# Designing a minibinder against a Streptomyces oxidoreductase

An exposed β-strand edge poses a double chemical problem: its backbone needs hydrogen-bond partners, while the nonpolar side chains around it need shelter from water. The target here, a portion of an SDR family NAD(P)-dependent oxidoreductase from Streptomyces, presents such an edge between helices, with arginines at the rim. All structures and changes in binding described here come from computation, not measurement.

Target sequence: MTGPNGRVVLITGASSGIGAATARVLAQRGMRVVVNYLTNTEAAQGVVADIEAAGGRAMAVQADVREVSAVEDMVGQVRAA

Starting minibinder, 89 residues: QSLSGSFFLLLLLFPEDVDDEYLEFVLARIRSLLAPAREEFEEEGWRIGARRLDPGTLEIFVRGRGSSAAERLAEWFIEKAPEIAEALQ

Backbone model:
Amino acid sequence: MTGPNGRVVLITGASSGIGAATARVLAQRGMRVVVNYLTNTEAAQGVVADIEAAGGRAMAVQADVREVSAVEDMVGQVRAA
Amino acid sequence: QSLSGSFFLLLLLFPEDVDDEYLEFVLARIRSLLAPAREEFEEEGWRIGARRLDPGTLEIFVRGRGSSAAERLAEWFIEKAPEIAEALQ
Repeated sequence: MTGPNGRVVLITGASSGIGAATARVLAQRGMRVVVNYLTNTEAAQGVVADIEAAGGRAMAVQADVREVSAVEDMVGQVRAA
Repeated sequence: QSLSGSFFLLLLLFPEDVDDEYLEFVLARIRSLLAPAREEFEEEGWRIGARRLDPGTLEIFVRGRGSSAAERLAEWFIEKAPEIAEALQ
């Protein structure tokens, strides 16, 4: 998780707006970015694709982060990856 | 009522065996970086902060409502993202 490929950061609502912009900057700085989204899969995949095209590492994960259990499940999923 | 548009979380995942003292040091640095935004935007109803979510996870949260501050807050976060990333190295 913290190897030579940088630290893992998960960003909620990252398919657009503040989240997407933050994801791009953190990935540019060497962090491995998890793009969380609720419904807009295409936008989330676009953010991931942009990060990967710039040489970064990212993945998209769908979850409704208004639910505490969903956040916990998502963190577990990311740690297992 | 939906809170998803006004709620933003950034979860920083560390190894579960990360040194406790180091993580607290990182948390303090992050809180110091966030303090100006918290003071500026708290008057507009925004809550900004950081906390330890579990032994290996730090959470940065931005919660609020009102569109007038959202653009300024977004610009602030984009400007600070590099400093946040640096604090984690």

The binder's first strand pairs with the target's edge, its Leu9, Leu11 and Leu13 making backbone hydrogen bonds to target Thr12, Leu10 and Val8, respectively. Its second helix lies along the target helix bearing Ile18, Val25 and Arg29. Each trial makes replacements in the parent sequence, meaning the best binder so far, and is compared with it. The parent changes only when a variant ranks better.

## Trial 1

Leu11 to Phe, Phe14 to Glu and Pro82 to Val give a poorer predicted binder. The pose shifts: binder residue 11 loses its backbone bond to target Leu10, and binder Phe8 takes over from Leu9 in pairing with target Thr12. The strand appears to slip out of register, though no single replacement can be blamed.

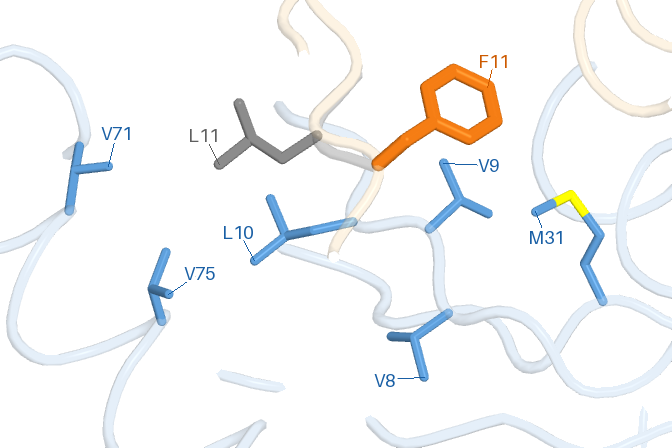
Leu11 to Phe, with the old side chain gray, the new one orange, and target residues including Val9, Leu10 and Met31 blue. Here and below, any dashes link polar atoms that lie close in one sampled model; the text counts only contacts that most of the models share.

## Trial 2

With Ser4 to Arg, Leu11 to Pro and Pro15 to Val, the design ranks worse. Its placement on the target is uncertain. Proline has no backbone NH to donate, so at position 11 it plausibly disrupts pairing with target Leu10.

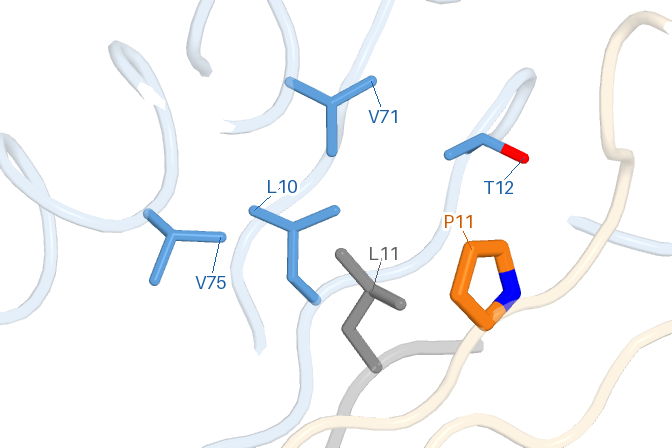
Leu11 to Pro, superimposed on the parent's pose, near target Leu10, Thr12, Val71 and Val75.

## Trial 3

Phe7 to Tyr, Leu9 to Ile and Ala74 to Leu leave the ranking about level. Binder Tyr7 reaches target Val65, Ile9 preserves the bonds to target Thr12, and Leu74 still meets target Ile18. The added contact brings no evident benefit.

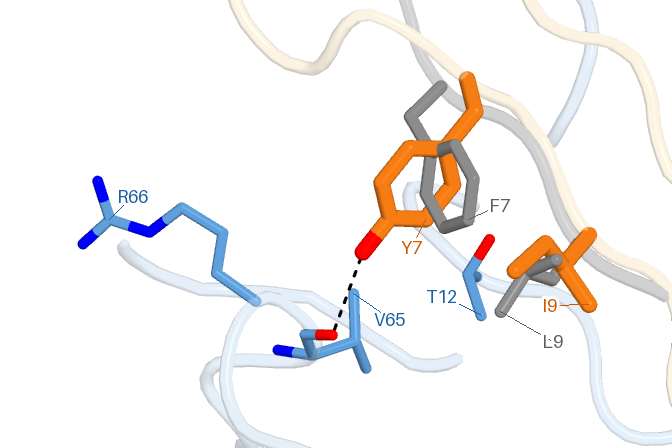
Leu9 to Ile and Phe7 to Tyr beside target Thr12, Val65 and Arg66.

## Trial 4

The modelled interaction gets much weaker with Leu11 to Gln, Phe14 to Met and Ala81 to Lys. No reliable arrangement of the complex emerges. In the parent, Leu11 touches target Leu10 and Ala81 touches target Val25 and Leu26, so the new polar groups may suit these greasy surroundings poorly.

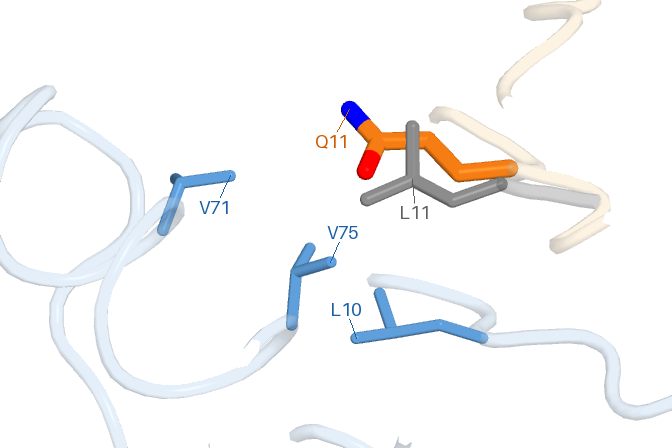
Leu11 to Gln near target Leu10, Val71 and Val75.

## Trial 5

Ala74 to Glu alone makes little difference to predicted binding. Like alanine, the glutamate rests against target Ile18, presumably through its methylene groups. This position on the binder's second helix seems to tolerate charge.

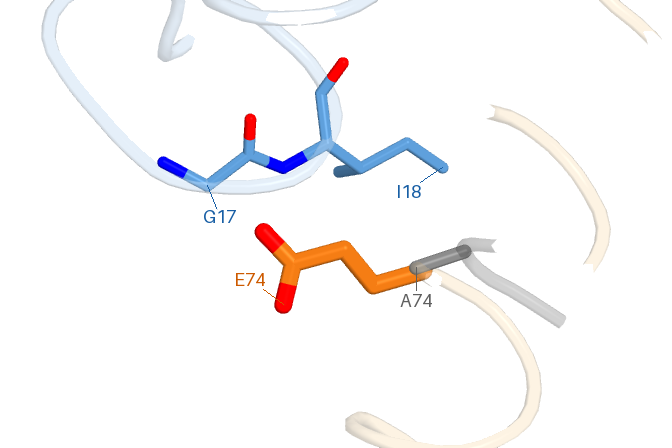
Ala74 to Glu beside target Gly17 and Ile18.

## Trial 6

Leu12 to Phe, Ile78 to Leu and Leu88 to Ile produce a better predicted binder, which becomes the parent sequence. On the binder's first strand, Leu12 reaches only target Val9, whereas Phe12 also spans target Leu26 and Met31. Binder Leu78 stays on target Ala21, and Ile88 trades a backbone hydrogen bond to target Arg7 for packing against it. The larger ring plausibly fills nonpolar space between the target's strand and helix, but the gain belongs to the three replacements together.

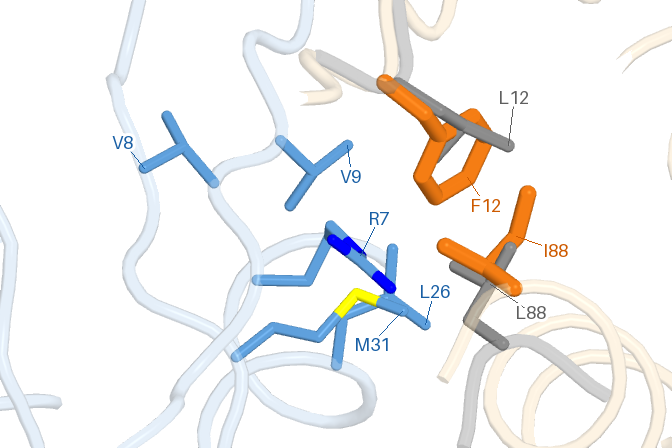
Leu12 to Phe and Leu88 to Ile among target Arg7, Val9, Leu26 and Met31.

## Trial 7

A variant with Phe8 to Met, Phe14 to Ala and Gln89 to Leu underperforms badly in silico. Binder Met8 keeps target Ile11 and Ile18 but loses Gly19 and Thr22, and Ala14 no longer covers target Arg7. New contacts from Leu89 to target Arg7 and Met31 apparently cannot offset the reduced packing.

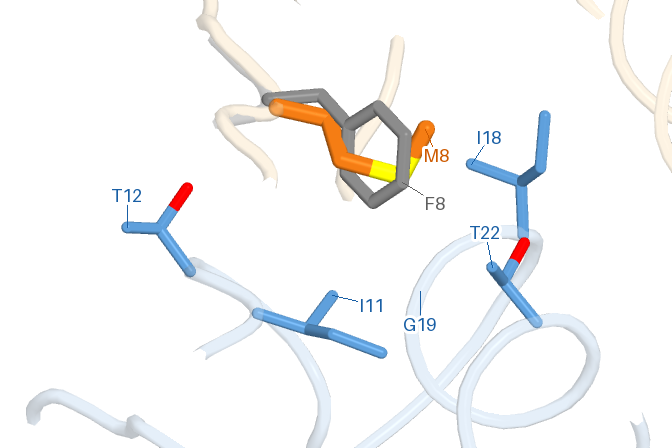
Phe8 to Met near target Ile11, Ile18, Gly19 and Thr22.

## Trial 8

Leu11 to Phe, Glu16 to His and Ala74 to Gly rank about even with the parent. This time binder Phe11 keeps its backbone bond to target Leu10 and adds target Thr12 and Val71, so the ring need not displace the strand. Binder His16 remains on target Arg79, while Gly74 only grazes target Ile18.

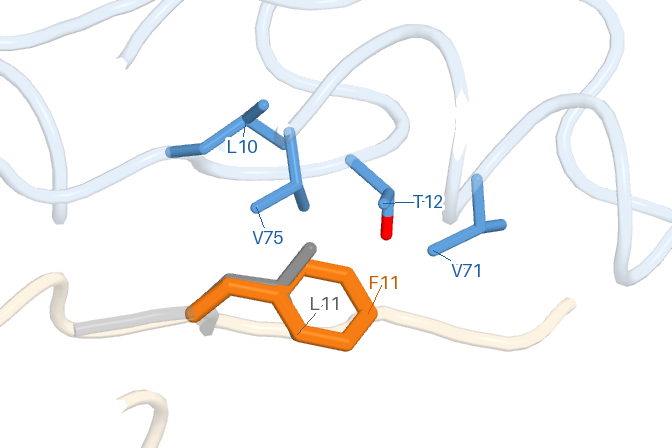
Leu11 to Phe beside target Leu10, Thr12, Val71 and Val75.

## Trial 9

Predicted binding is essentially unchanged by Phe8 to Lys, Leu9 to Glu and Leu10 to Met. The packing of binder residues 8 and 9 disappears, but the backbone bonds to target Thr12 survive and Met10 stays on target Ile11. Binder Phe7 moves onto target Ile11 and Gly19, perhaps standing in for the missing ring, a compensation not seen in trial 7.

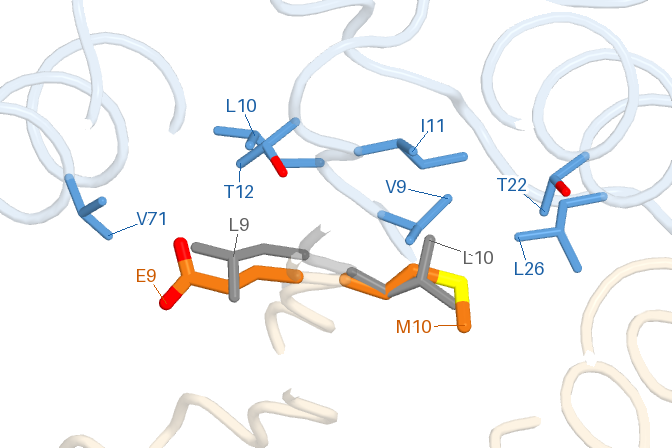
Leu9 to Glu and Leu10 to Met near target Ile11, Thr12 and Thr22.

## Trial 10

Leu10 to Val, Phe14 to Met and Ala81 to Glu weaken the modelled interaction. Binder Glu81 gains a salt bridge to target Arg29, but the shorter Val10 loses target Ile11 and Thr22, Met14 leaves target Arg7, and Phe12 leaves target Leu26. An ion pair at the rim seems insufficient to repay that lost packing.

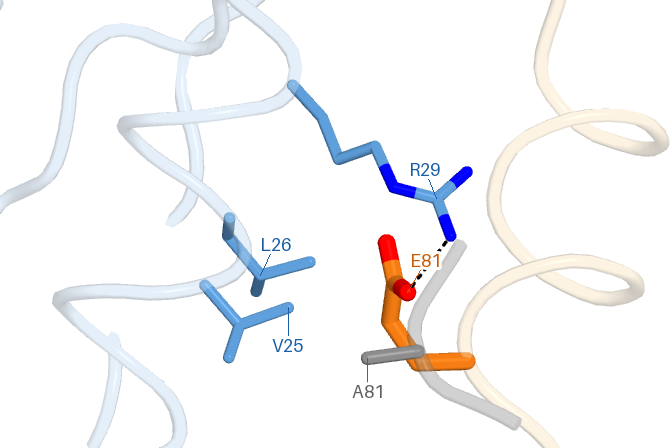
Ala81 to Glu beside target Val25, Leu26 and Arg29.

## Trial 11

Combining Phe12 to Tyr, Glu16 to Lys and Leu53 to Val yields a design that ranks worse. The contacts are unchanged and do not explain why. Possible costs are a hydroxyl among target Val9, Leu26 and Met31, and a positive charge beside target Arg79.

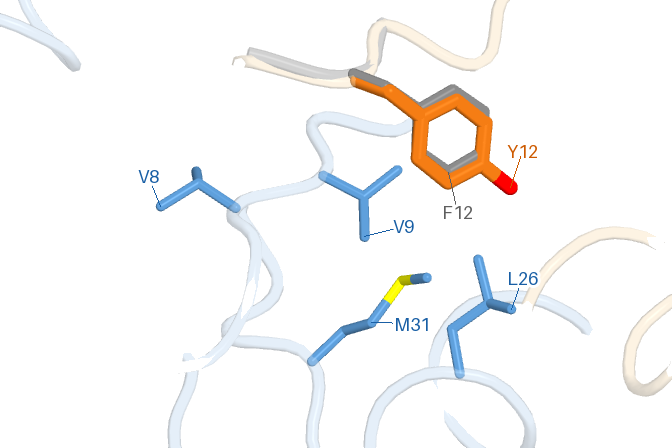
Phe12 to Tyr among target Val8, Val9, Leu26 and Met31.

## Trial 12

Leu11 to Phe, Leu53 to Trp and Pro82 to Trp perform much like the parent in silico. Binder Phe11 again reaches target Val71, and Trp53 finds target Val68 and Val71. Meanwhile Trp82 loses target Val25, and binder Leu10 moves from target Ile11 and Thr22 to Val9. Gains and losses may cancel.

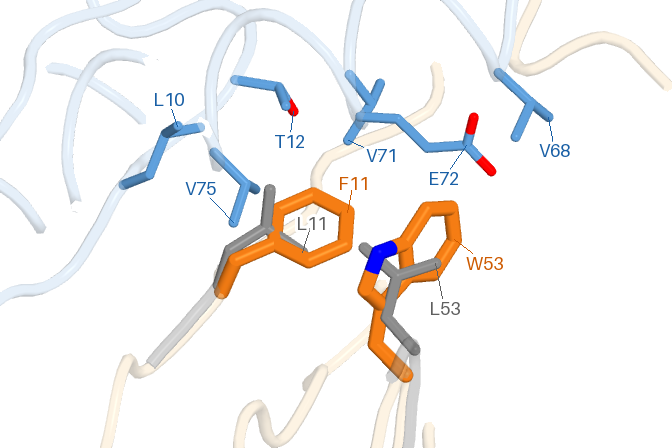
Leu11 to Phe and Leu53 to Trp near target Leu10, Thr12, Val68 and Val71.

## Trial 13

Leu11 to Trp, Phe12 to Trp and Phe14 to Glu make a far poorer predicted binder. As in trial 1, the pose shifts and the backbone bond to target Leu10 breaks. Binder Trp12 ends up on the opposite face of the sheet, against target Val75 and Val78. Glu14 forms a salt bridge with target Arg79, but this apparently cannot make up for the disturbed pairing.

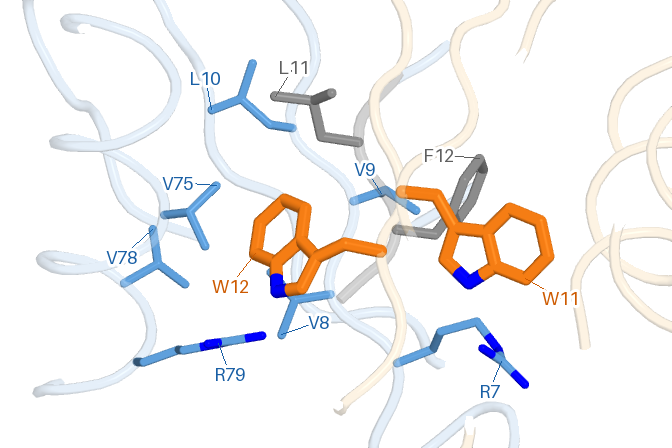
Phe12 to Trp and Leu11 to Trp with target Arg7, Val9, Leu10, Val75 and Val78.

## Trial 14

After Leu11 to Asn, Pro15 to Leu and Ile88 to Val, the design ranks far worse. Binder Asn11 retains the backbone bond to target Leu10 but no longer packs against it. Leu15 gains target Val8 and Arg79, as binder Leu13 loses the latter, and Val88 stays on target Met31. Together with trial 4, this suggests that position 11 needs a nonpolar side chain, although neither trial isolates it.

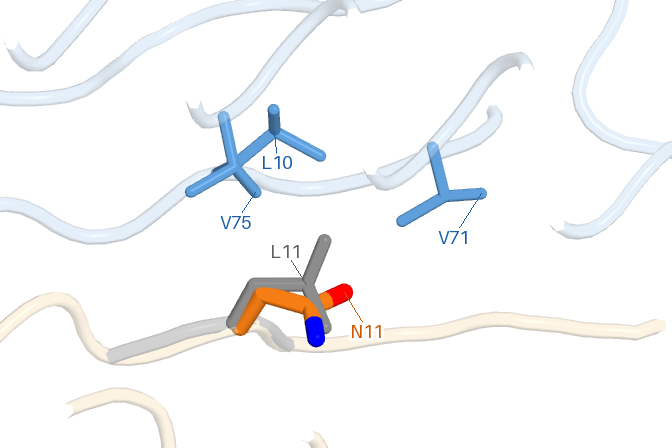
Leu11 to Asn near target Leu10, Val71 and Val75.

## Trial 15

Phe12 to Tyr, now alone, makes the modelled interaction much weaker. The ring loses target Leu26, and binder Leu10, Ala81 and Ala85 lose target Thr22, Val25 and Arg29, respectively. The only chemical difference is a hydroxyl, which is probably costly to bury here and may loosen packing along the target helix. Why the penalty is milder in trial 11 is unclear.

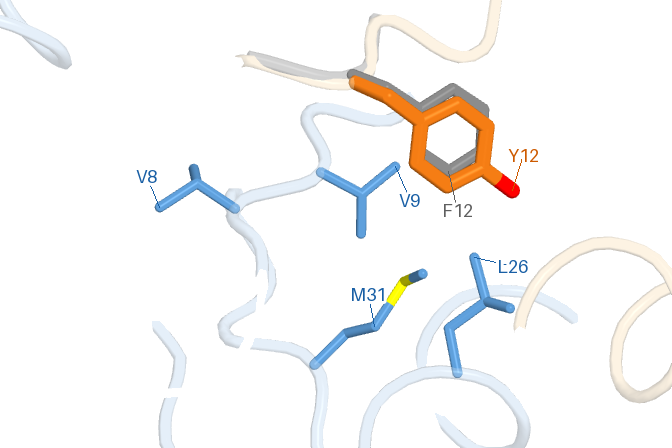
Phe12 to Tyr beside target Val8, Val9, Leu26 and Met31.

## Trial 16

Leu13 to Tyr, Phe14 to Leu and Gln89 to Lys underperform by a wide margin in silico. Binder Tyr13 keeps its backbone pairing but exchanges target Val78 for Val75, and Lys89 hardly engages the target. Binder residues 14, 56 and 57 all lose their hydrogen bonds to target Arg79, a likely source of the decline.

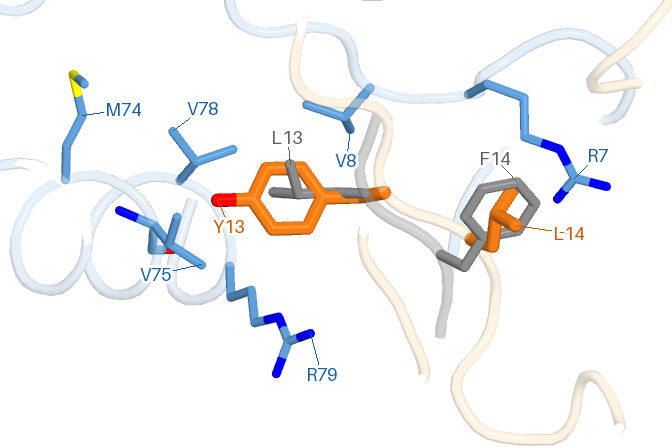
Leu13 to Tyr and Phe14 to Leu near target Arg7, Val8, Val75, Val78 and Arg79.

## Trial 17

Leu53 to Tyr alone outperforms the parent in silico and is carried forward. On the binder's second strand, leucine has no consistent target contact. Tyrosine lies against target Val71 and hydrogen-bonds to the backbone of target Glu72. Reach combined with a polar tip probably explains the gain, since tryptophan in trial 12 supplies packing without that bond.

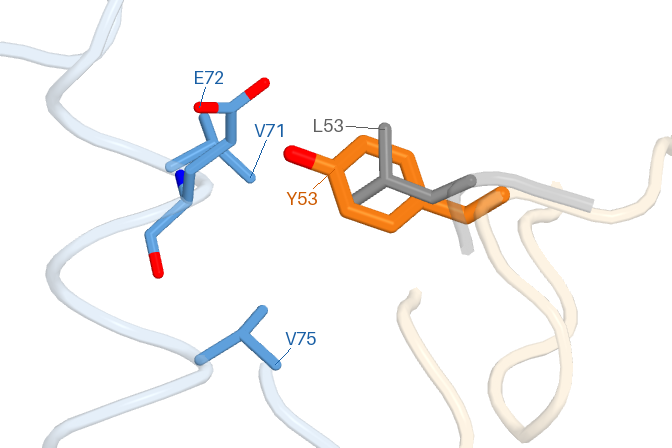
Leu53 to Tyr beside target Val71, Glu72 and Val75.

## Trial 18

With Val18 to Ala, Ala74 to Glu and Ala81 to Leu, the modelled interaction gets stronger, and all three are kept. Binder Leu81 touches target Thr22 as well as Val25, while binder Leu78 and Pro82 give up those respective contacts. Binder Ala18 makes no lasting contact, and Glu74, neutral in trial 5, remains on target Ile18. Fuller packing between the helices is a reasonable explanation, but Leu81 is not tested alone.

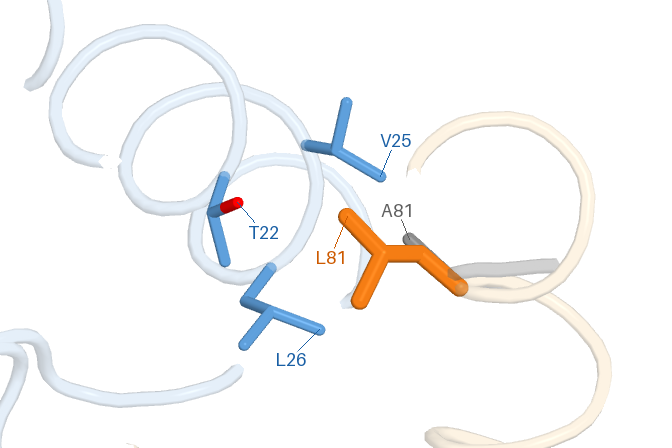
Ala81 to Leu beside target Thr22, Val25 and Leu26.

## The final design

The design from trial 18 is the best overall. It ranks far better than the start, and its interface is predicted with confidence. Its new residues are Phe12, Ala18, Tyr53, Glu74, Leu78, Leu81 and Ile88.

Final sequence: QSLSGSFFLLLFLFPEDADDEYLEFVLARIRSLLAPAREEFEEEGWRIGARRYDPGTLEIFVRGRGSSAAERLEEWFLEKLPEIAEAIQ

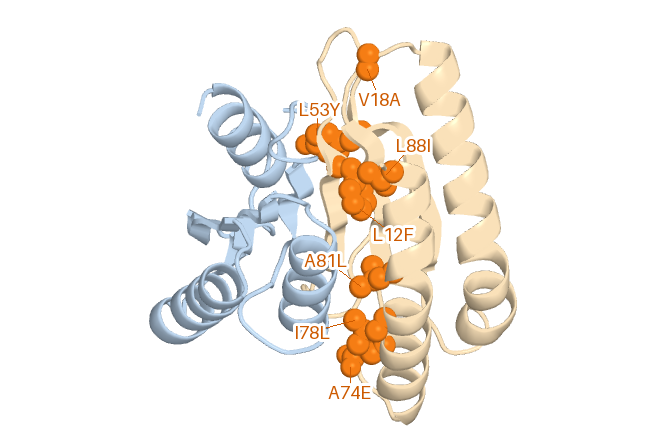
The whole final complex, with the target pale blue, the binder pale orange and side chains that differ from the start as orange spheres.

## What this target wants from a binder

The predictions favor a strand held in register by backbone bonds from binder positions 9, 11 and 13 to target Thr12, Leu10 and Val8. Position 9 tolerates varied side chains, position 11 does best with leucine or phenylalanine, and leucine is retained at 13. On the other face, phenylalanine at 12 suits target Val9, Leu26 and Met31, while a ring at 8, or possibly 7, covers target Ile11 and Gly19.

Around that strand, the models favor binder Tyr53 against target Val71 and Glu72, and nonpolar side chains at 78, 81 and 88, while position 74 is permissive. They also favor keeping the hydrogen bonds from binder Phe14, Gly56 and Thr57 to target Arg79. Every variant lacking Phe14 ranks worse, though each carries other replacements too.

The clearest thing to avoid is a hydroxyl on the ring at binder position 12. Combined replacements also argue against proline or polar amides at 11, paired tryptophans at 11 and 12, charge at 81, and salt bridges gained at the expense of nonpolar packing or strand pairing.